Researcher: The target is structural maintenance of chromosomes protein 5 from Basidiomycota.

Target sequence: MFGKYSLFGKSGSQYDFSTVDIGGLRDKAVELEQRQKGMKKKINPKVINMIDTVEKKESELNKMLDTVLKDKKKIEVTIEELDRYKRDALEKTWEKVNGDFGGIFGELLPGNFAKLQPPEGQDLMQGLEVKVRLGSVWKQSLTELSGGQRSVHH

Starting minibinder: MRRRITEEQFERFKASLARILALQKLIESSSDGDEDGPPASSVTIPRPPSQLSAILAIVREEMRRS

Computed backbone of the complex, before any changes:
Amino acid sequence: MFGKYSLFGKSGSQYDFSTVDIGGLRDKAVELEQRQKGMKKKINPKVINMIDTVEKKESELNKMLDTVLKDKKKIEVTIEELDRYKRDALEKTWEKVNGDFGGIFGELLPGNFAKLQPPEGQDLMQGLEVKVRLGSVWKQSLTELSGGQRSVHH
Amino acid sequence: MRRRITEEQFERFKASLARILALQKLIESSSDGDEDGPPASSVTIPRPPSQLSAILAIVREEMRRS
């Protein structure tokens, strides 16, 4: 009763009769591929086209965004370069004007000094002031003289 | 050097003042180019025009002194 099923069936299967169906396995693989193709054909072509269109539009928008961001950065760099060039040009003009002014002031009033400079702790781009020394006296009063007389009665 | 130095020098001085004014205007116009210019312009900076008027008066006084 016992050596019966295992003895008989197993001896047959050790000869790999299960591999005899290689052609059958190949046929099954081909069939599965064809079912897969059939399922793809059942998808509504309009839906596929709409999805493809949306993806293309998204790709185009992303590319346009990238271009805009690159152009913005180039403009920002150019603005910074122009600002530096403008500042440098103004500084050079200031040095020349200041030198000429100091020179002629000293010729007119020997023993005195004048210069053109930004206010203390400020940049040239915020304006210029004139600093004058007459003899040994620094003339901060030049600003006070011109401004305080009319509106200030302290 | 020549005599009437004071007249020629005074004209050169006035030309120098005109250049200072032109430079100040150029600086001011360059600053106005910044639209987002912060309102931090609360600092009142003495302007060359009033200072230059005072300096011009001082120079005229010195030349007229004799």
């Amino acid at each position: 009763m016992f050596g019966k099923y295992s003895l008989f069936g197993k001896s047959g299967s050790q000869y790999d009769f299960s591999t005899v169906d290689i052609g059958g396995l190949r046929d099954k693989a081909v069939e599965l591929e064809q079912r897969q193709k059939g399922m793809k054909k059942k998808i509504n072509p309009k839906v596929i086209n709409m999805i493809d269109t949306v993806e293309k539009k998204e790709s185009e928008l992303n590319k346009m965004l990238d271009t805009v961001l690159k152009d913005k950065k180039k403009i920002e760099v150019t603005i910074e370069e122009l600002d530096r060039y403008k500042r440098d040009a103004l500084e050079k003009t200031w040095e020349k004007v200041n030198g000429d002014f100091g020179g002629i002031f000293g010729e007119l009033l020997p023993g005195n000094f004048a210069k053109l400079q930004p206010p203390e702790g400020q940049d040239l781009m915020q304006g210029l002031e004139v600093k004058v020394r007459l003899g040994s006296v620094w003339k901060q009063s030049l600003t006070e003289l011109s401004g305080g007389q009319r509106s200030v009665h302290h | 050097m020549r005599r009437r130095i004071t007249e020629e020098q005074f004209e050169r001085f006035k030309a120098s003042l005109a250049r200072i004014l032109a430079l100040q205007k150029l600086i001011e116009s360059s600053s106005d180019g910044d639209e987002d210019g912060p309102p931090a312009s609360s600092v009142t900076i003495p302007r060359p025009p009033s200072q230059l008027s005072a300096i011009l008066a001082i120079v005229r006084e010195e030349m007229r002194r004799s």

Modeller: All structures and outcomes here come from computational prediction, with no binding measured.

Researcher: The first design edits the binder with p.Arg12Leu + p.Leu23Ile. Arg12 touches target Ile104 and forms a salt bridge with Glu107, while Leu23 rests against target Thr93, Trp94, Val97 and Leu128. What happens?

Modeller: It is predicted to bind far more weakly than the start, which remains the running best. No reliable pose emerges. Leucine cannot keep the salt bridge, and isoleucine's branching near the backbone may fit poorly at 23, so either edit could be responsible.

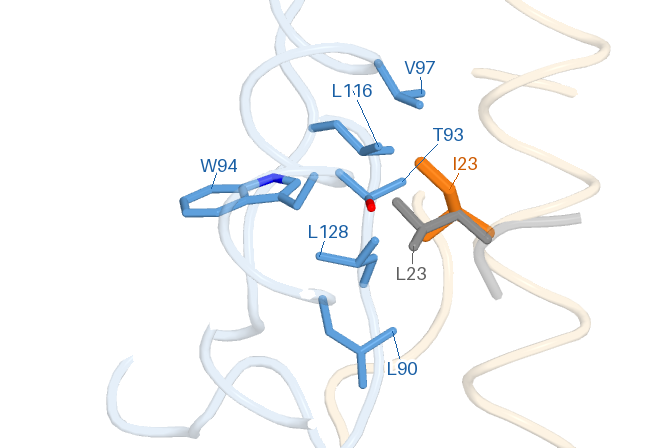
The p.Leu23Ile edit, overlaid on the earlier pose near target Thr93, Trp94 and Leu128, with the old side chain gray, the new one orange and target residues blue. Throughout, dashed lines are the polar contacts of just the one model drawn; the text follows the consensus of the predictions, so the two can differ.

Researcher: What about p.Ser50Asp + p.Ile55Gln? Binder Ser50 has no steady contact, while Ile55, in the second helix, sits among target Phe101, Phe105, Val130, Val132 and Leu142.

Modeller: This design is predicted to bind much more weakly, and its placement is uncertain. The likelier cause is glutamine, whose polar amide would be costly to bury among hydrophobic side chains.

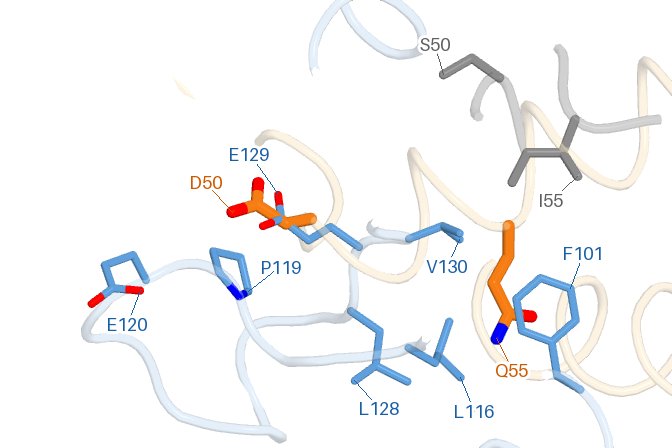
The p.Ser50Asp + p.Ile55Gln edits, overlaid on the earlier pose near target Phe101, Glu129 and Val130.

Researcher: And p.Ser16Ile + p.Ser31Thr, in the first helix? Binder Ser16 touches target Phe101, and Ser31 hydrogen-bonds to the backbone of target Met125.

Modeller: The design is predicted to bind more tightly and becomes the running best, carrying both edits forward. Ile16 reaches target Asp100, Phe101 and Ile104, while Thr31 trades the hydrogen bond for packing against target Met125. Binder Arg19 also nears the like-charged target Lys96. Fuller coverage of hydrophobic surface by Ile16 plausibly helps, though neither edit is tested alone.

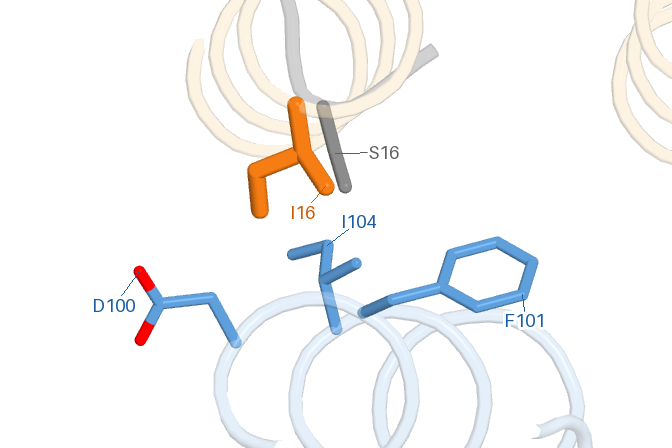
The p.Ser16Ile edit beside target Asp100, Phe101 and Ile104.

Researcher: Next is p.Arg3Lys + p.Arg19Ser + p.Ile20Ala. Binder Arg3 touches target Pro110. Arg19 meets target Val97 and pairs with Asp100, and Ile20 contacts target Val97, Phe101 and Leu116.

Modeller: It is predicted to bind far more weakly than the running best. Lys3 has no steady partner, Ser19 only grazes target Val97, and Ala20 scarcely reaches target Val97 and Leu116. Shortening two neighbouring helix residues probably costs both hydrophobic packing and a useful salt bridge.

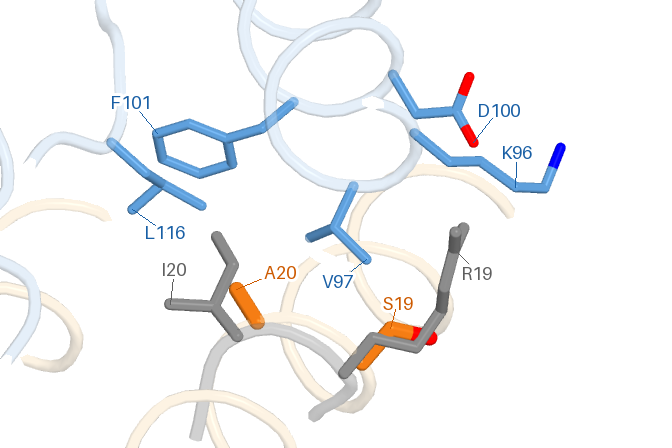
The p.Arg19Ser + p.Ile20Ala edits with target Val97, Asp100, Phe101 and Leu116.

Researcher: How does p.Ile5Ser + p.Gln51Asn fare? Binder Ile5, in a loop, touches target Leu108. Gln51, in the second helix, lies against target Val130 and Leu142 and hydrogen-bonds to the Val130 backbone.

Modeller: The design is predicted to bind much more weakly, with no dependable pose. Serine offers little hydrophobic surface, and asparagine, one carbon shorter than glutamine, may not reach the target backbone.

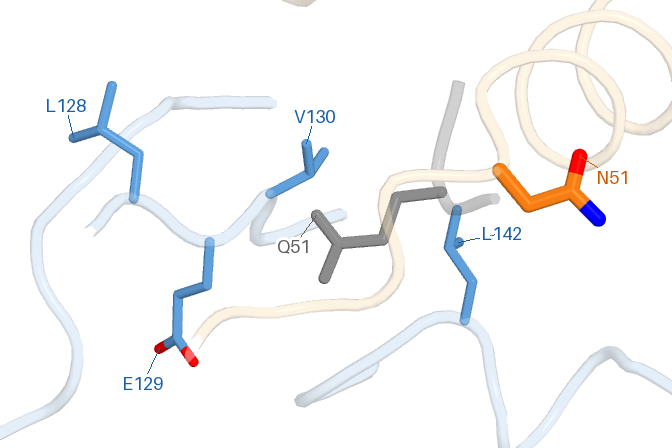
The p.Gln51Asn edit near target Val130 and Leu142.

Researcher: Consider p.Ile16Leu + p.Leu17Tyr + p.Ile27Met. Binder Ile16 covers target Asp100, Phe101 and Ile104, Leu17 grazes target Phe101, and Ile27 meets target Leu90, Leu124, Met125 and Leu128.

Modeller: This one is predicted to bind far more weakly and cannot be placed confidently. All three replacements are largely hydrophobic, which suggests that shape matters too, but no single edit can be blamed.

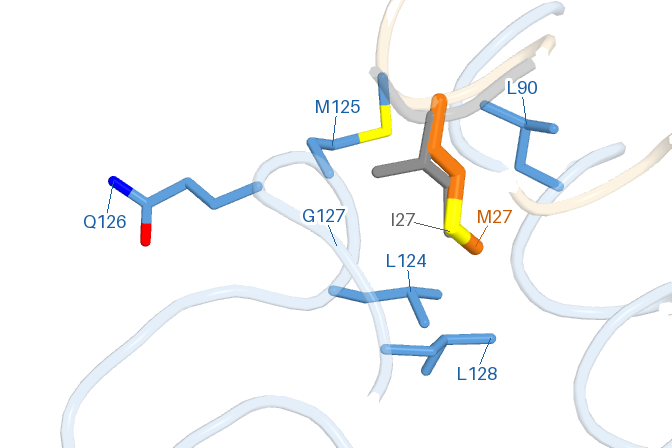
The p.Ile27Met edit among target Leu90, Leu124, Met125 and Leu128.

Researcher: What of p.Ile5Ala + p.Gln51Asn? Again, Ile5 touches target Leu108, and Gln51 engages target Val130 and Leu142.

Modeller: It too is predicted to bind much more weakly. Ala5 makes no steady contact, and Asn51 keeps target Leu142 but loses Val130 and its backbone hydrogen bond. New contacts from binder Gln9 to target Glu107 and binder Phe13 to target Phe105 apparently do not compensate. Glutamine's reach looks valuable, although both asparagine designs also remove Ile5.

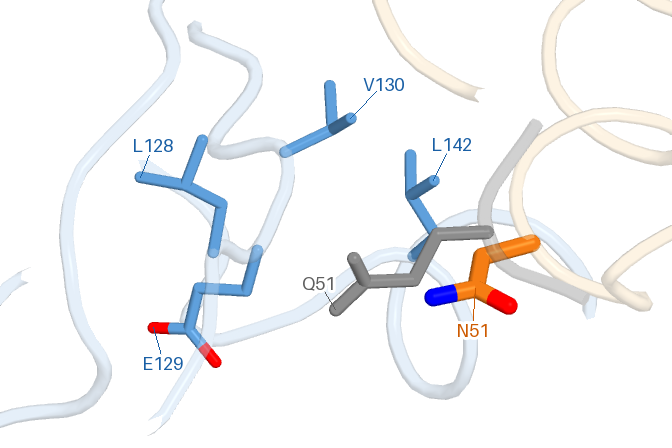
The p.Gln51Asn edit with target Leu128, Glu129, Val130 and Leu142.

Researcher: Then p.Ile5Pro + p.Arg12His + p.Ile27Lys? Binder Ile5 contacts target Leu108, Arg12 contacts target Ile104 and Glu107, and Ile27 sits among target Leu90, Leu124, Met125 and Leu128.

Modeller: The design is predicted to bind far more weakly, and its contacts cannot be trusted. Lysine would bring charge into a hydrophobic patch, and mostly neutral histidine is a poor salt bridge partner. Losing Ile5 may add to the cost.

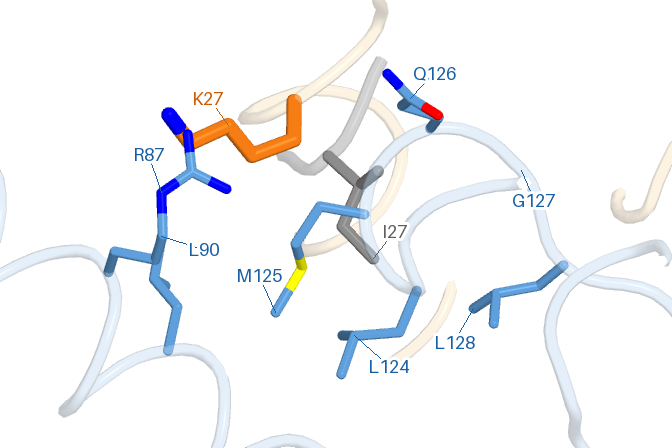
The p.Ile27Lys edit near target Arg87, Leu90, Met125 and Leu128.

Researcher: What follows from p.Ile16Met + p.Leu23Tyr? Binder Ile16 touches target Asp100, Phe101 and Ile104, and Leu23 touches target Thr93, Trp94 and Leu128.

Modeller: It is predicted to bind more weakly. Both positions keep their partners, Met16 adds target Val97, and Tyr23 adds packing and a backbone hydrogen bond with target Leu90. However, binder Arg19 loses target Val97, and binder Ile27 loses target Leu90. The longer side chains may displace their neighbours, so new contacts need not mean a better fit.

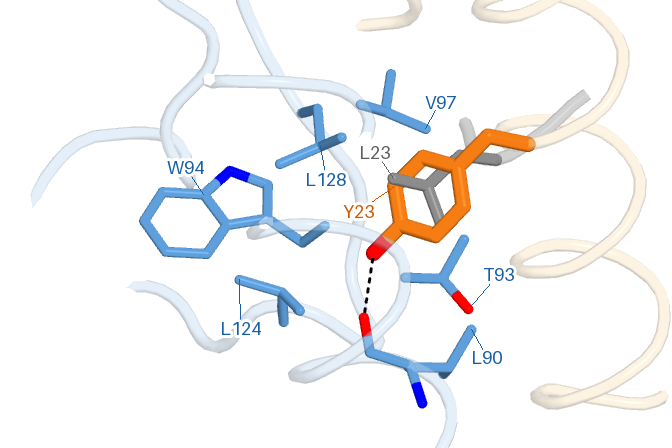
The p.Leu23Tyr edit beside target Leu90, Thr93, Trp94 and Leu128.

Researcher: Take p.Phe13Val + p.Leu26Met + p.Gln51Ile. Binder Phe13 lies on target Ile104 and Leu108, Leu26 on target Leu90, and Gln51 on target Val130 and Leu142.

Modeller: That design is predicted to bind much more weakly, without a settled pose. Isoleucine's side chain cannot make glutamine's hydrogen bond, and valine covers less surface than phenylalanine. Both are plausible causes.

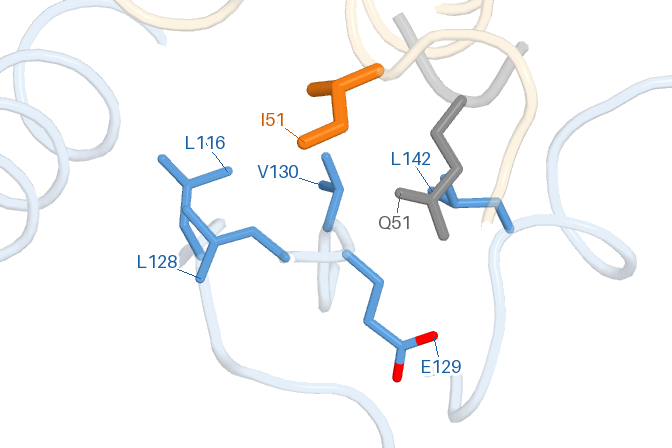
The p.Gln51Ile edit near target Glu129, Val130 and Leu142.

Researcher: And p.Leu17Met + p.Leu23Ser + p.Ile55Phe? Binder Leu17 brushes target Phe101, Leu23 meets target Thr93, Trp94 and Leu128, and Ile55 meets target Phe105, Val130 and Val132.

Modeller: It is predicted to bind far more weakly, and no convincing arrangement appears. Serine may leave one hydrophobic site underfilled while phenylalanine crowds another.

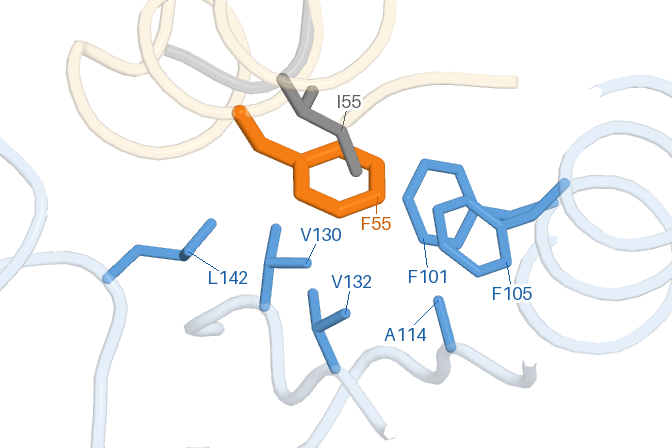
The p.Ile55Phe edit among target Phe101, Phe105, Val130 and Val132.

Researcher: How about p.Leu52Tyr + p.Glu62Val in the second helix? Binder Leu52 just reaches target Val130, and Glu62 leans on target Leu109.

Modeller: The design is predicted to bind much more weakly, with no reliable placement. The modest original contacts do not explain so large an effect.

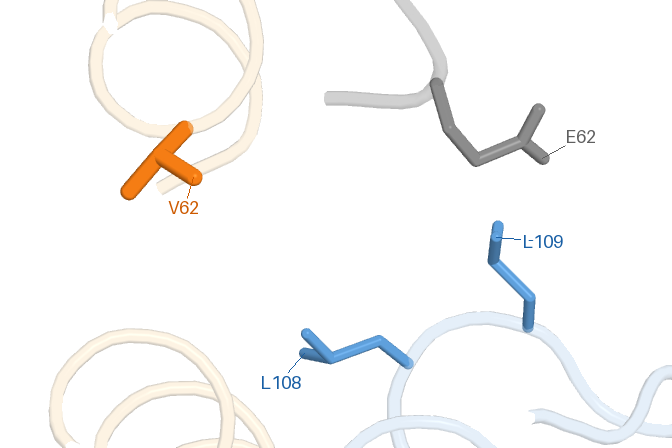
The p.Glu62Val edit, overlaid on the earlier pose beside target Leu108 and Leu109.

Researcher: In the same helix, what about p.Pro46Ala + p.Pro48Phe + p.Ile58Leu? Neither proline has a steady contact, and Ile58 touches target Leu145.

Modeller: This design is predicted to bind more tightly, so all three edits join the running best. Ala46 makes no steady contact, Phe48 settles against target Leu116, Leu128, Glu129 and Val130, and Leu58 meets target Phe105 and Leu109. Binder Ser30 and Ser41 gain backbone hydrogen bonds with target Lys86 and Gln126, respectively, and binder Thr44 reaches target Pro119, while binder Ile27 loses target Leu90. An aromatic ring covering more hydrophobic surface is an appealing explanation, but Leu58 or a steadier helix without those prolines could also help.

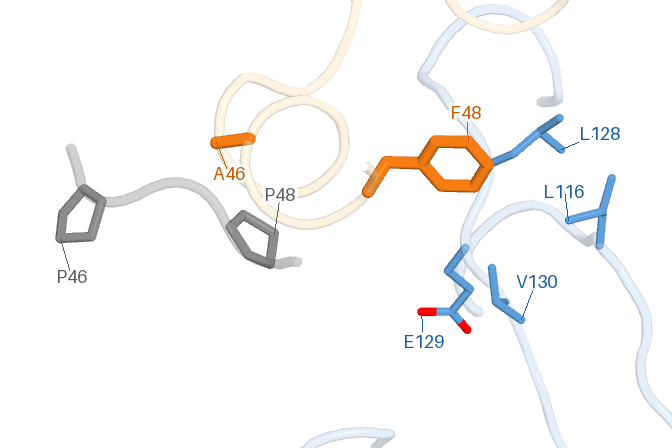
The p.Pro46Ala + p.Pro48Phe edits near target Leu116, Leu128, Glu129 and Val130, with the old binder overlaid on the new pose.

Researcher: What does p.Leu26Ala + p.Glu61Asp do? Binder Leu26 touches target Leu90, and Glu61 has no steady partner.

Modeller: It is predicted to bind about as tightly as the running best, which stays unchanged. Ala26 only skims target Leu90, and Asp61 remains free. Binder Gln24 gains packing against target Leu128, while Ser30 loses its bond to target Lys86. Leu26 seems peripheral.

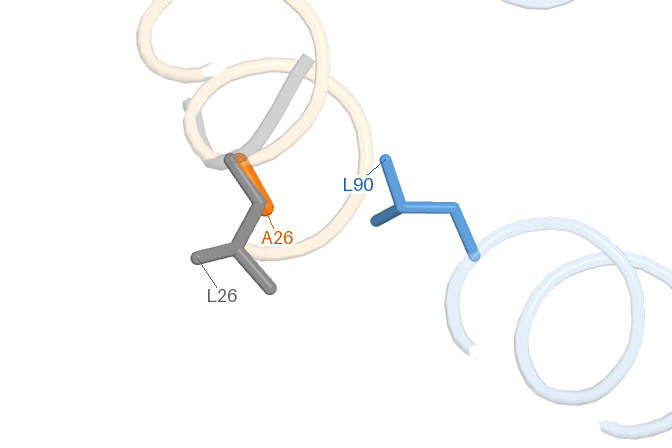
The p.Leu26Ala edit beside target Leu90.

Researcher: And p.Ser30Ala + p.Ala57Asp? Binder Ser30 rests against target Lys86 and shares a backbone hydrogen bond with it. Ala57 has no steady contact.

Modeller: Predicted binding is essentially unchanged, and neither edit is kept. Ala30 preserves both interactions, presumably because neither needs serine's hydroxyl. Asp57 finds no partner, and binder Leu26 slips off target Leu90.

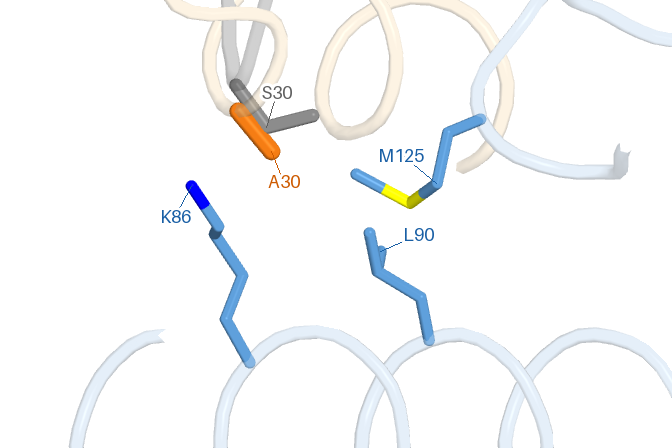
The p.Ser30Ala edit with target Lys86, Leu90 and Met125.

Researcher: Next comes p.Leu26Ala + p.Pro49Asp + p.Ala57Asp. Of these binder residues, only Leu26 has a steady contact, with target Leu90.

Modeller: The design is predicted to bind about equally well, so the running best stands. Ala26 grazes target Leu90, and neither aspartate engages. Binder Arg3 and Gln24 gain contacts, while Ser41 and Thr44 lose theirs with target Gln126, Pro119 and Gly127. These shifts may offset each other.

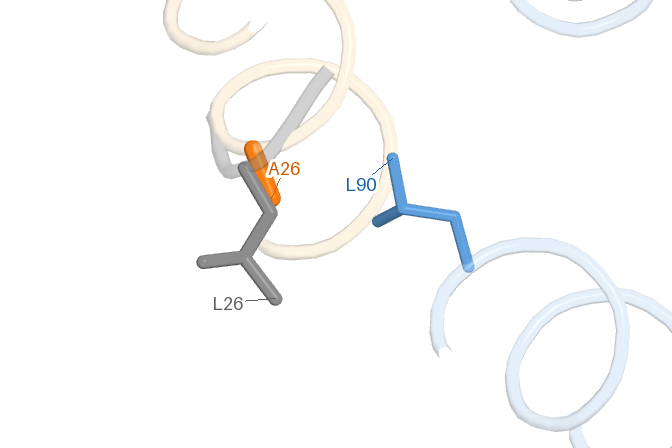
Target Leu90 and the binder's p.Leu26Ala edit.

Researcher: How does p.Ile16Gly + p.Gln24Arg fare? Binder Ile16 covers target Asp100, Phe101 and Ile104, and Gln24 hydrogen-bonds to the backbone of target Leu128.

Modeller: It is predicted to bind far more weakly, with no trustworthy pose. Glycine removes the packing side chain and may loosen the helix, while arginine may not fit where glutamine bonds.

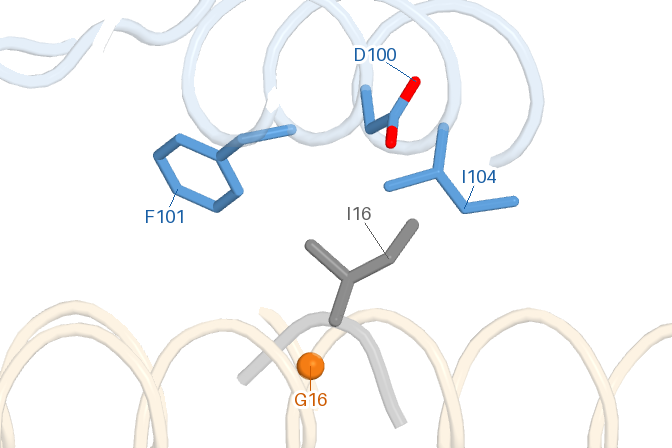
The p.Ile16Gly edit, overlaid on the earlier pose near target Asp100, Phe101 and Ile104.

Researcher: What about p.Leu26Ala + p.Ala57Asp + p.Glu61Asp? Here only binder Leu26 has a steady partner, target Leu90.

Modeller: Predicted binding stays about level, and the edits are not carried forward. Ala26 brushes target Leu90, Asp61 brushes target Gly147 and Gly148, and Asp57 stays free. Binder Ile27 regains target Leu90 as Ser30 loses its hydrogen bond. The aspartates are probably tolerated because they remain exposed to water.

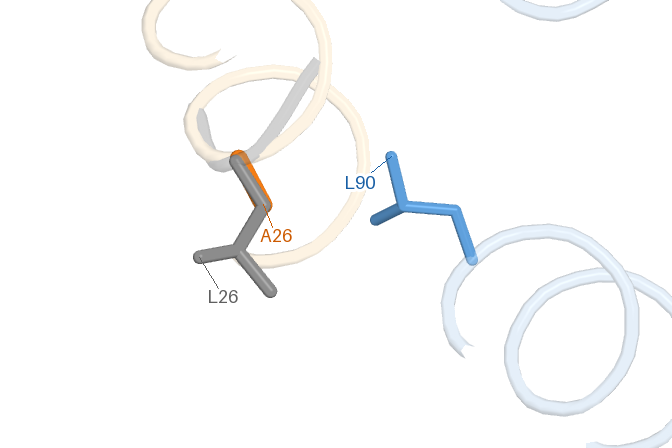
The p.Leu26Ala edit next to target Leu90.

Researcher: And p.Asp34Thr + p.Ser41Gly, in the connecting loop? Binder Asp34 lies near the like-charged target Asp83, and Ser41 bonds backbone to backbone with target Gln126.

Modeller: The design is predicted to bind about as tightly, and neither edit is kept. Thr34 has no steady contact, and Gly41 skims target Gln122 and Gln126. Binder Thr44 gains a hydrogen bond to target Gln122, while binder Gln24 and Ser30 lose theirs. Lost bonds may cancel any relief from repulsion.

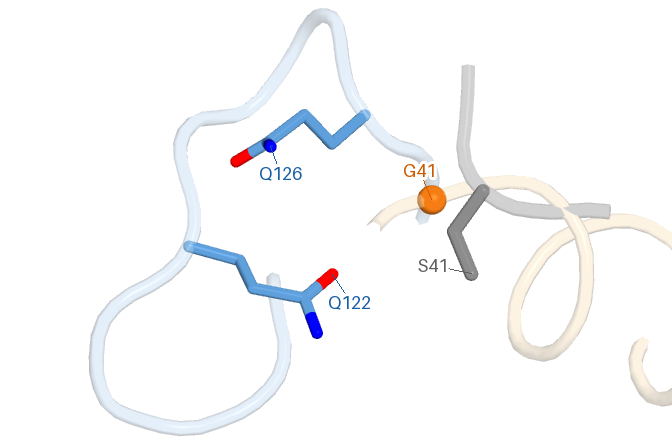
The p.Ser41Gly edit near target Gln122 and Gln126.

Researcher: Which design is best overall?

Modeller: The one carrying p.Ser16Ile + p.Ser31Thr + p.Pro46Ala + p.Pro48Phe + p.Ile58Leu, which is predicted to bind far more tightly than the start, with a confidently modelled interface.

Final sequence: MRRRITEEQFERFKAILARILALQKLIESSTDGDEDGPPASSVTIARFPSQLSAILALVREEMRRS

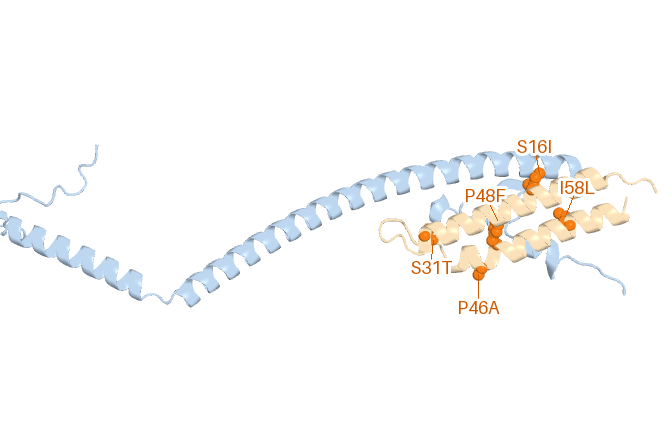
The final complex, with the target pale blue, the binder pale orange and side chains differing from the start as orange spheres.

Researcher: What does this target want from a binder?

Modeller: The predictions favor two helices with well-fitted hydrophobic faces. Binder Phe13, Ile16, Ile20, Leu23 and Ile27 carry the first, and Phe48, Ile55 and Leu58 the second, with Ile5 assisting from a loop. That suggests aromatic rings at 13 and 48 and branched aliphatic side chains at the others. They also favor arginines at 12 and 19, pairing with target Glu107 and Asp100, and glutamine at 51, reaching the target Val130 backbone.

Binder positions 26, 30, 34, 41, 49, 57 and 61 appear tolerant. Although grouped edits leave individual effects uncertain, the predictions favor avoiding small or polar residues at the hydrophobic sites, charge at 27, and bulky rings at 23 or 55.